Side-chain changes in a minibinder against a methyltransferase

The target is a methyltransferase, or possibly one domain of it, with this sequence: MSGQETAREFTSQMAVRRGRWRLYVALLGTTERWPEHSFNRALPVPTFTERADALSALGFELLPGAEWTWTEDSETHGDPSSAVLLIAETRVRSRAGVGA

The site spans a set of beta strands and their adjoining loops, where hydrophobic and aromatic side chains lie among polar and charged ones. The binder is a helical minibinder of 88 residues, which starts as: SERERKKEILREVLIRIFEHYGGVPFEEIDEKLIDEAVEKLMELVEKGDVDFNKVYEIMRELMEKMGVHAFMRAVTKLVQEALLQAMQ

Backbone model:
């Protein structure tokens, strides 16, 4: 794979909402719609392979050495008794053809 | 203008956030509220003061008015990143 074909990096996030995990790639410098894949379940959490396959189908791949990192948030701001929400994040790049 | 182009990009970012994390159908997005938030966010860009907490407060107010309450920290991080790009 040529390094010249990996110039642009993006953030991908994955979170569960309404019982379904959704994975998307945030396009923050354009007006284009964000690529998204919805998994049909809340459990188990999508595997690394499932996430990679979803990203590949959207035209992206993880950067070399990238890992998924997790953060948590309260469902309701300022209410520590509200449900804890989880979101995963990684760095990705556009796939160039067959990954050359 | 440069300012208007940046506002268009930020507007789209906020709309995408509400579609993807807010669960708000595009037809139900209150674009006036979006435009008000974009103006406040642009003020931060113009001051060069893209502080996480300041972005968080603008987004918290917008999300409250839109009836959305999820993923505030992640949403704020994405918006802050978009603002930092707009400062380029």
């Amino acid at each position: 794979m040529s390094g010249q074909e990996t110039a642009r990096e993006f953030t991908s996030q994955m979170a569960v909402r309404r019982g379904r995990w959704r994975l998307y790639v945030a396009l923050l410098g354009t007006t284009e719609r964000w690529p998204e894949h919805s998994f049909n379940r809340a459990l188990p959490v999508p595997t690394f392979t499932e996430r990679a396959d979803a990203l590949s189908a959207l035209g992206f791949e993880l950067l070399p050495g990238a890992e998924w990192t997790w953060t948590e948030d309260s469902e309701t701001h300022g209410d520590p008794s509200s449900a804890v929400l989880l979101i995963a994040e990684t760095r990705v790049r556009s796939r160039a053809g067959v990954g050359a | 203008s440069e300012r208007e182009r940046k506002k268009e990009i930020l507007r789209e970012v906020l709309i995408r956030i509400f579609e993807h994390y807010g669960g708000v159908p595009f037809e139900e997005i209150d674009e006036k509220l979006i435009d008000e938030a974009v103006e406040k966010l642009m003020e931060l860009v113009e001051k060069g003061d893209v502080d996480f907490n300041k972005v968080y407060e603008i987004m918290r107010e917008l999300m409250e008015k839109m009836g959305v309450h999820a993923f505030m920290r992640a949403v704020t991080k994405l918006v802050q990143e978009a603002l930092l790009q707009a400062m380029q």

All structures and binding effects here are computed, and none has been tested by experiment. Each candidate is made from the baseline, the best design up to that point, and compared with it.

1. G23Y and A70D change two binder loop positions. Gly23 makes a backbone hydrogen bond to target Arg18, while Ala70 grazes target Glu75 and Leu85. Predicted binding is about the same, and the baseline stays. Tyr23 loses the hydrogen bond and only brushes target Arg17. Asp70 forms a salt bridge with Arg17 and rests on Leu85, but lies near the like charge of Glu75, so gains and losses may cancel.

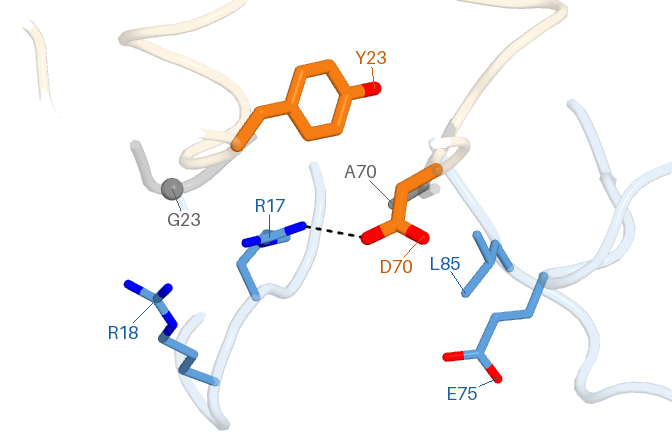
A70D and G23Y, with old side chains in gray, new ones in orange, and target Arg17, Arg18, Glu75 and Leu85 in blue. These views use one predicted model apiece and draw its polar contacts as dashes; the description keeps to bonds found in a majority of the models.

2. Q85V replaces a helix 4 glutamine that lightly touches target Leu28 and Gly29. The modelled interaction hardly changes, and the mutation is dropped. Binder Glu81 gains a hydrogen bond to target Thr11, but valine makes the same faint contacts as glutamine, perhaps because it is too short to pack firmly.

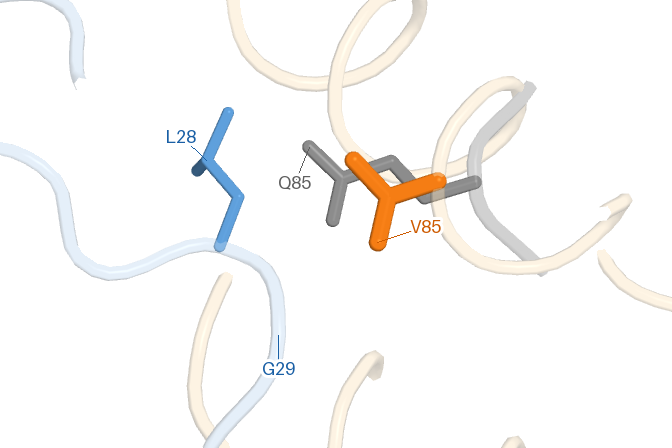
Q85V beside target Leu28 and Gly29.

3. E81R reverses a charge on helix 4, where Glu81 lies against target Leu28 and forms a salt bridge with target Arg91. This is expected neither to help nor to hurt, so glutamate stays. Arg81 pairs with target Glu89 instead, while binder Met72 and Leu78 gain packing on target His77 and Leu28, respectively. With both charges nearby, the target can apparently partner either side chain.

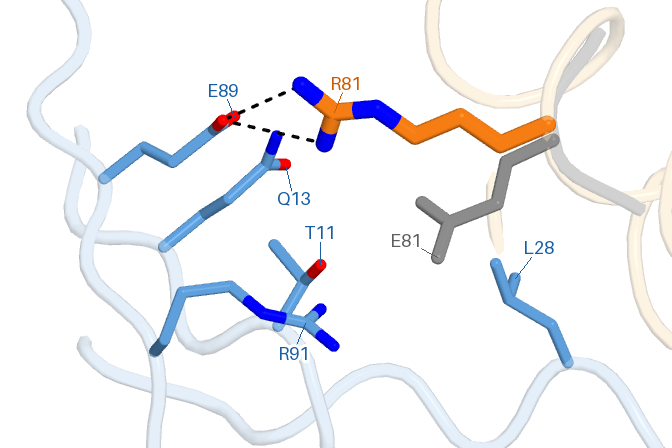
E81R with target Leu28, Glu89 and Arg91.

4. L78Y puts an aromatic ring on helix 4, where Leu78 loosely contacts target Thr11, Gln13, Ala26, Leu28 and Trp34. Predicted binding is weaker, and leucine is retained. The candidate cannot be placed reliably on the target, so its contacts offer no explanation. Tyrosine may simply be too bulky here.

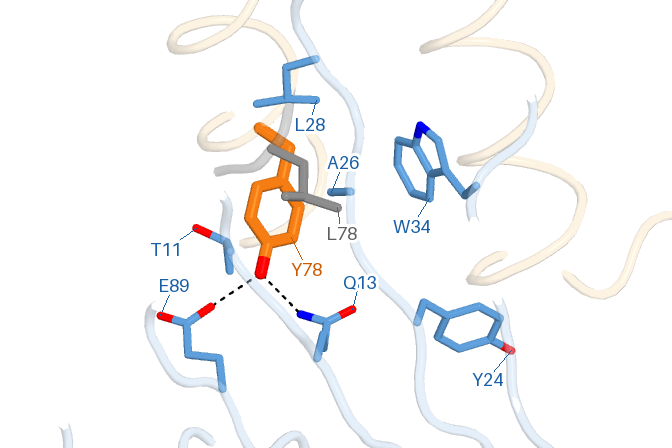
L78Y among target Thr11, Gln13, Ala26, Leu28 and Trp34.

5. Q85I returns to binder Gln85 and its glancing contacts with target Leu28 and Gly29. The modelled interaction gets stronger, and this candidate becomes the baseline. Ile85 packs against Leu28, and elsewhere binder His69 gains a hydrogen bond to the backbone of target Ser74. Isoleucine has one more carbon than valine, which probably gives it the reach for a useful hydrophobic contact.

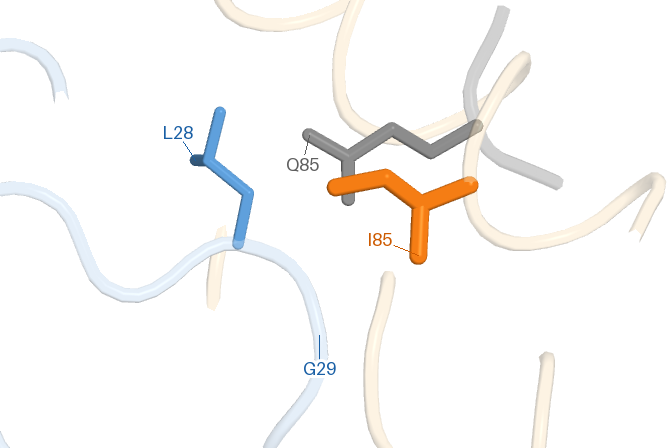
Q85I beside target Leu28 and Gly29.

6. H20F and F71V alter binder His20, which sits on helix 1 against target Tyr24 and Trp34, and binder Phe71, a loop residue covering target Leu85, Leu86 and Ile87. Predicted binding holds level, and neither is kept. Phe20 adds contacts with target Arg22 and Glu36, whereas Val71 loses Leu86 and binder His69 loses its bond to target Ser74. The mutations could offset each other, or both could matter little.

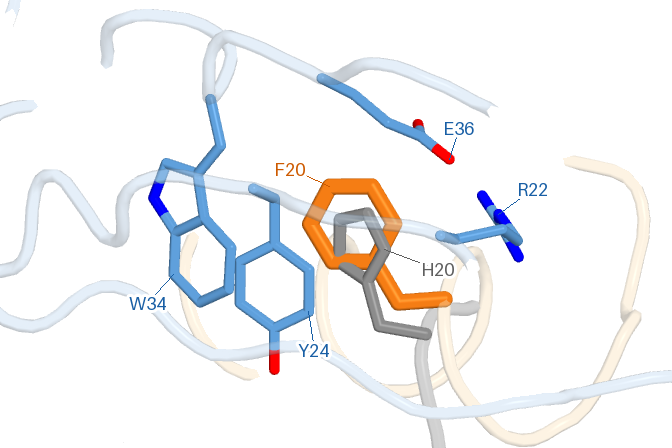
H20F with target Arg22, Tyr24, Trp34 and Glu36.

7. H20Y changes only the histidine that lies against target Tyr24 and Trp34. No clear effect on binding is expected, and the baseline stands. Tyr20 keeps those contacts, reaches target Arg22 and hydrogen bonds to target Glu36. Losses elsewhere may balance this, as binder Glu8 leaves target Thr31 and binder His69 loses contacts with target Ser74 and Glu75.

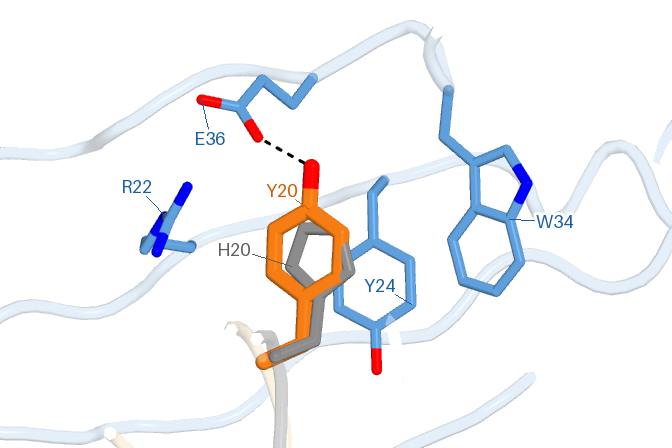
H20Y with target Arg22, Tyr24, Trp34 and Glu36.

8. A70M and F71I change neighbors in the binder loop before helix 4. In this baseline Ala70 skims target Asp73 and Ser74, and Phe71 rests on target Leu85, Leu86 and Ile87. Predicted binding is much stronger, and both mutations are carried forward. Ile71 keeps the old contacts and adds target Thr71, Glu72 and Asp73, while Met70 only grazes target Arg17 and Leu85. Helix 1 also adjusts: Ile17 meets target Trp34, His20 hydrogen bonds to target Glu36, and Tyr21 trades its bonds to target Gln13 and Tyr24 for packing on target Ala15. A branched side chain fitting across two strands is a plausible cause, but neither mutation is tested alone.

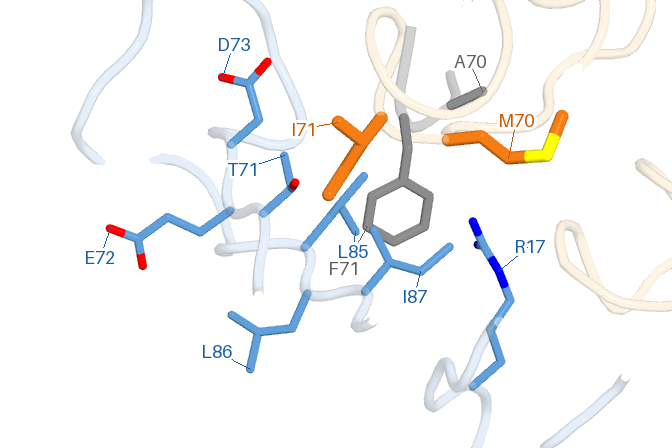
F71I and A70M with target Arg17, Thr71 to Asp73, and Leu85 to Ile87.

9. Y21P replaces a tyrosine near the end of helix 1 that contacts target Ala15 and Ile87 and makes a backbone hydrogen bond to target Arg17. The modelled interaction is about as strong as before, and tyrosine stays. Pro21 keeps the backbone bond and leans on target Tyr24, though binder Ile17 and Leu78 lose some packing. The backbone contact may matter more here than the ring.

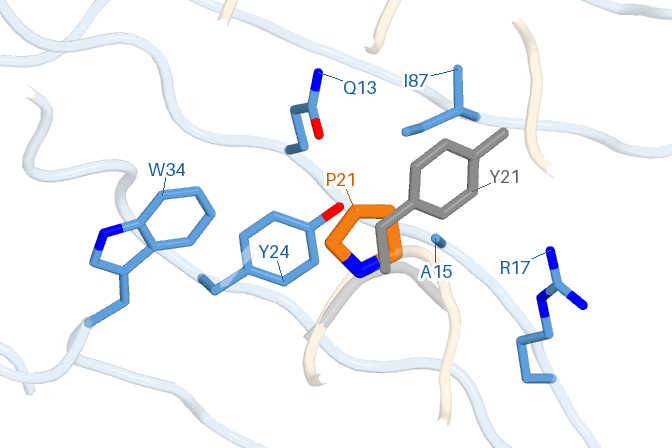
Y21P near target Ala15, Arg17, Tyr24 and Ile87.

10. Y21F and E81D remove the hydroxyl from binder Tyr21, which contacts target Ala15, Arg17 and Ile87, and shorten binder Glu81, which contacts target Leu28 and Arg91. Together they are expected to hurt greatly, and both are discarded. Phe21 retains only Ile87, and Asp81 loses the salt bridge and scarcely reaches Leu28. Binder Ala74 also comes off target Ile87, and binder Lys77 loses its salt bridge with target Glu89. Loosening both helices at once may explain the large effect, though each mutation's share is unknown.

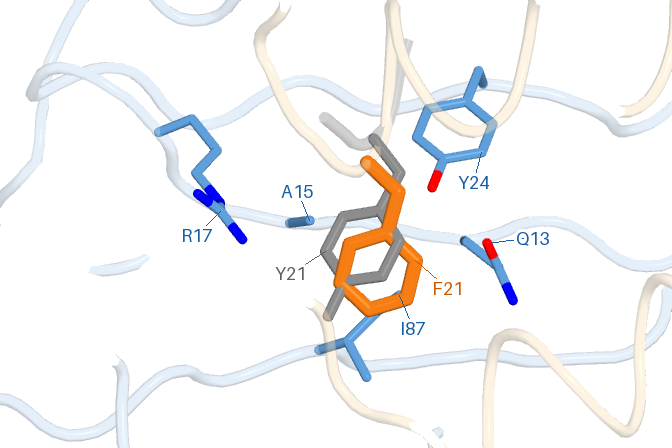
Y21F near target Ala15, Arg17, Tyr24 and Ile87.

11. E12A trims a helix 1 glutamate that rests on target Thr31. The mutation is expected to help, and it joins the baseline. Ala12 still touches Thr31, and binder Arg16 now hydrogen bonds to the backbone of target Thr31 and Glu32. A small, neutral side chain may let the helix settle against this loop, and could also ease repulsion from Glu32.

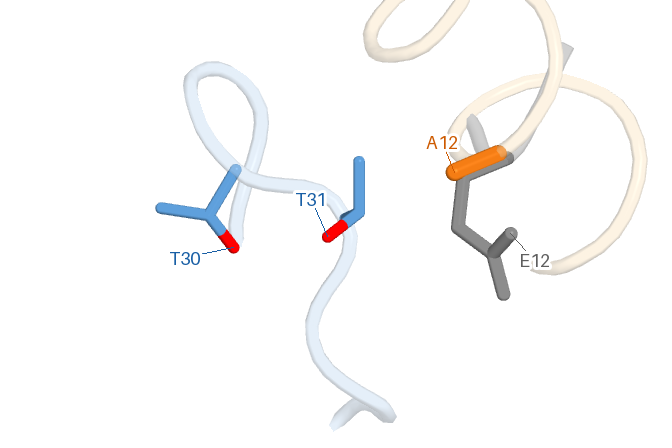
E12A beside target Thr30 and Thr31.

12. R16F replaces the helix 1 arginine that makes those backbone bonds and lies along target Arg33 and Trp34. Predicted binding is essentially unchanged, so arginine remains. Phe16 gives up the hydrogen bonds but packs against target Glu32, Arg33 and Trp34, while binder Leu78 shifts from target Gln13 to Trp34. Ring packing seems to make up for the lost polar contacts.

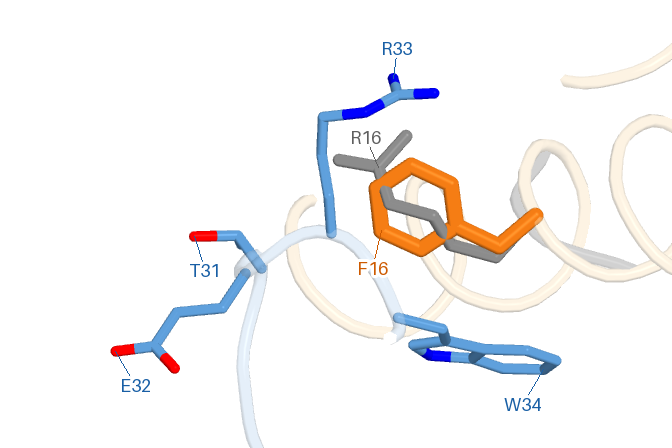
R16F along target Thr31, Glu32, Arg33 and Trp34.

13. R16W and L78K alter binder Arg16, which runs along target Thr31 to Trp34, and binder Leu78, now seated on target Thr11, Gln13 and Ala26. The modelled interaction gets much weaker, and the baseline is kept. Trp16 preserves the arginine's contacts, and Lys78 hydrogen bonds to Thr11 while lying against target Ala26 and Leu28. Binder Tyr21 changes partners, binder Ala74 leaves target Ile87, and binder Glu81 loses its bridge to target Arg91. A long, charged side chain among nonpolar neighbors is the likelier cause, but the pair does not isolate it.

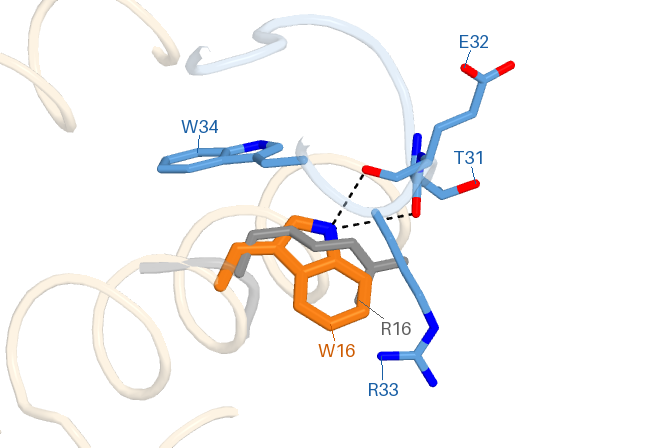
R16W along target Thr31, Glu32, Arg33 and Trp34.

14. E81Y removes the charge from binder Glu81, which touches target Leu28 and pairs with target Arg91. There is little difference in predicted binding, and the mutation is not kept. Tyr81 holds on to Leu28 without a salt bridge. Together with E81R, this suggests that the link to Arg91 is dispensable.

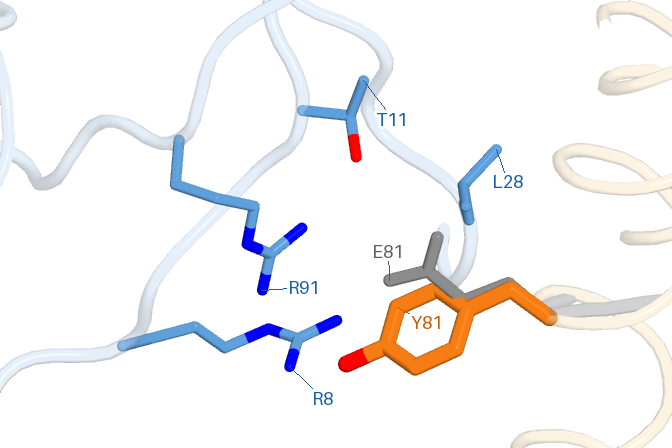
E81Y with target Arg8, Thr11, Leu28 and Arg91.

15. Y56E replaces a helix 3 tyrosine that only brushes target His77 in this baseline. The modelled interaction stays much the same, as does the baseline itself. Glu56 has no stable target contact, although binder Arg73 gains a hydrogen bond to the backbone of target Glu72 and a salt bridge with target Asp73. Position 56 appears to be peripheral.

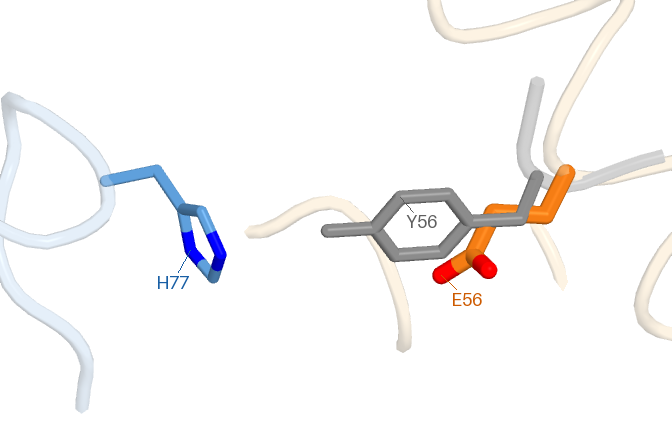
Y56E near target His77.

16. M70L changes the binder loop methionine that grazes target Arg17 and Leu85. It is expected to make no real difference, and methionine stays. Leu70 touches the same residues just as lightly, suggesting that methionine's particular shape is unimportant. Binder Arg73 again engages target Glu72 and Asp73 without a predicted benefit.

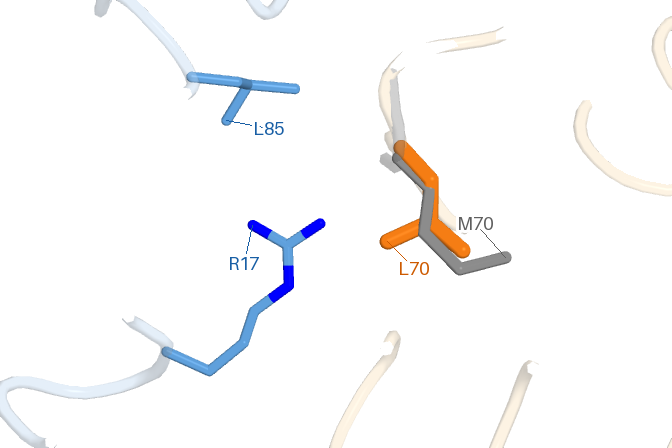
M70L near target Arg17 and Leu85.

17. L78N and I85R make two helix 4 positions polar. Leu78 sits on target Thr11, Gln13 and Ala26, and Ile85 on target Leu28. Predicted binding is comparable to the baseline's, and neither is adopted. Asn78 hydrogen bonds to Gln13, and Arg85 keeps Leu28 while adding a salt bridge with target Glu5. These gains may offset the lost links from binder Gly22 to target Arg17 and from binder Glu81 to target Arg91.

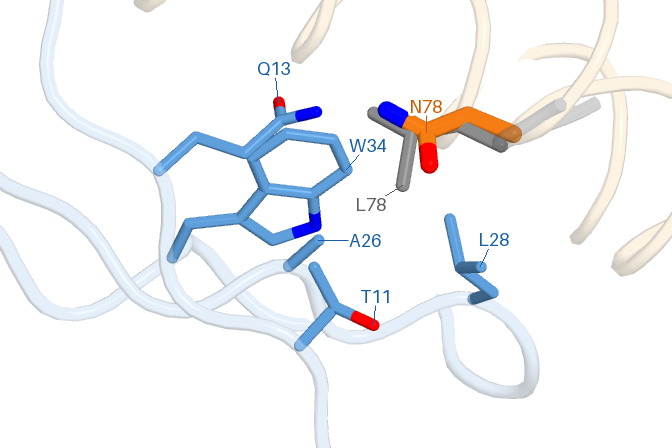
L78N among target Thr11, Gln13, Ala26, Leu28 and Trp34.

18. L78W enlarges the binder leucine that contacts target Thr11, Gln13 and Ala26. The result is weaker predicted binding, so leucine stays. Trp78 packs against target Gln13 and Ile87, but binder Gly22, Ala74 and Glu81 lose their respective interactions with target Arg17, Ile87 and Arg91. The large ring probably pushes neighboring parts of the interface apart, which would also fit the L78Y result.

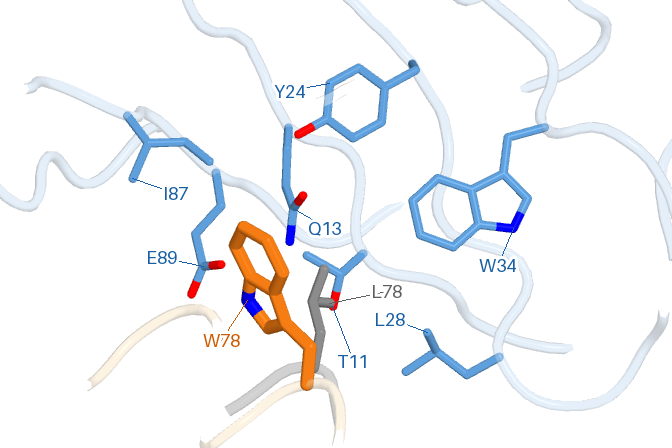
L78W among target Thr11, Gln13, Tyr24, Trp34 and Ile87.

The best design is candidate 11, which carries E12A, A70M, F71I and Q85I. Its predicted binding is much stronger than that of the starting design, and its interface is modelled with confidence. Its sequence is: SERERKKEILRAVLIRIFEHYGGVPFEEIDEKLIDEAVEKLMELVEKGDVDFNKVYEIMRELMEKMGVHMIMRAVTKLVQEALLIAMQ

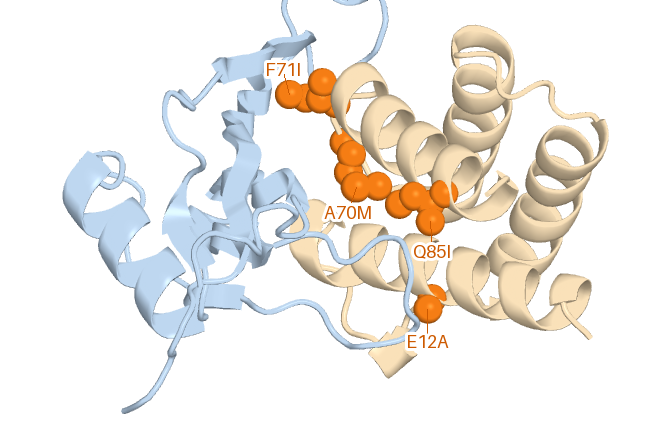
The final complex, with the target in pale blue, the binder in pale orange, and side chains that differ from the start as orange spheres.

The predictions favor a binder that meets this target with helix 1, helix 4 and the loop leading into helix 4. In that loop they favor isoleucine at position 71, spanning target Thr71 to Asp73 and Leu85 to Ile87, together with methionine or leucine at position 70. On helix 4, position 85 appears to need enough reach to pack against target Leu28, which isoleucine has and valine lacks. Binder position 81 accepts glutamate, arginine or tyrosine, so no particular charge seems necessary. Binder position 78 suits a side chain of about leucine's size, with asparagine tolerated at least alongside I85R.

On helix 1, the predictions favor a small, neutral residue at position 12, facing target Thr31, and arginine or phenylalanine at position 16, along target Arg33 and Trp34. Histidine or tyrosine at position 20 covers target Tyr24 and Trp34, while the backbone of binder residues 21 to 23 hydrogen bonds to target Arg17 and Arg18.

They argue against large aromatic residues at binder position 78, and against the combinations R16W with L78K and Y21F with E81D. Every candidate with weaker predicted binding and a reliable structure loses the contact between binder Ala74 and target Ile87, so keeping helix 4 seated on the strands is expected to matter more than adding another salt bridge or hydrogen bond.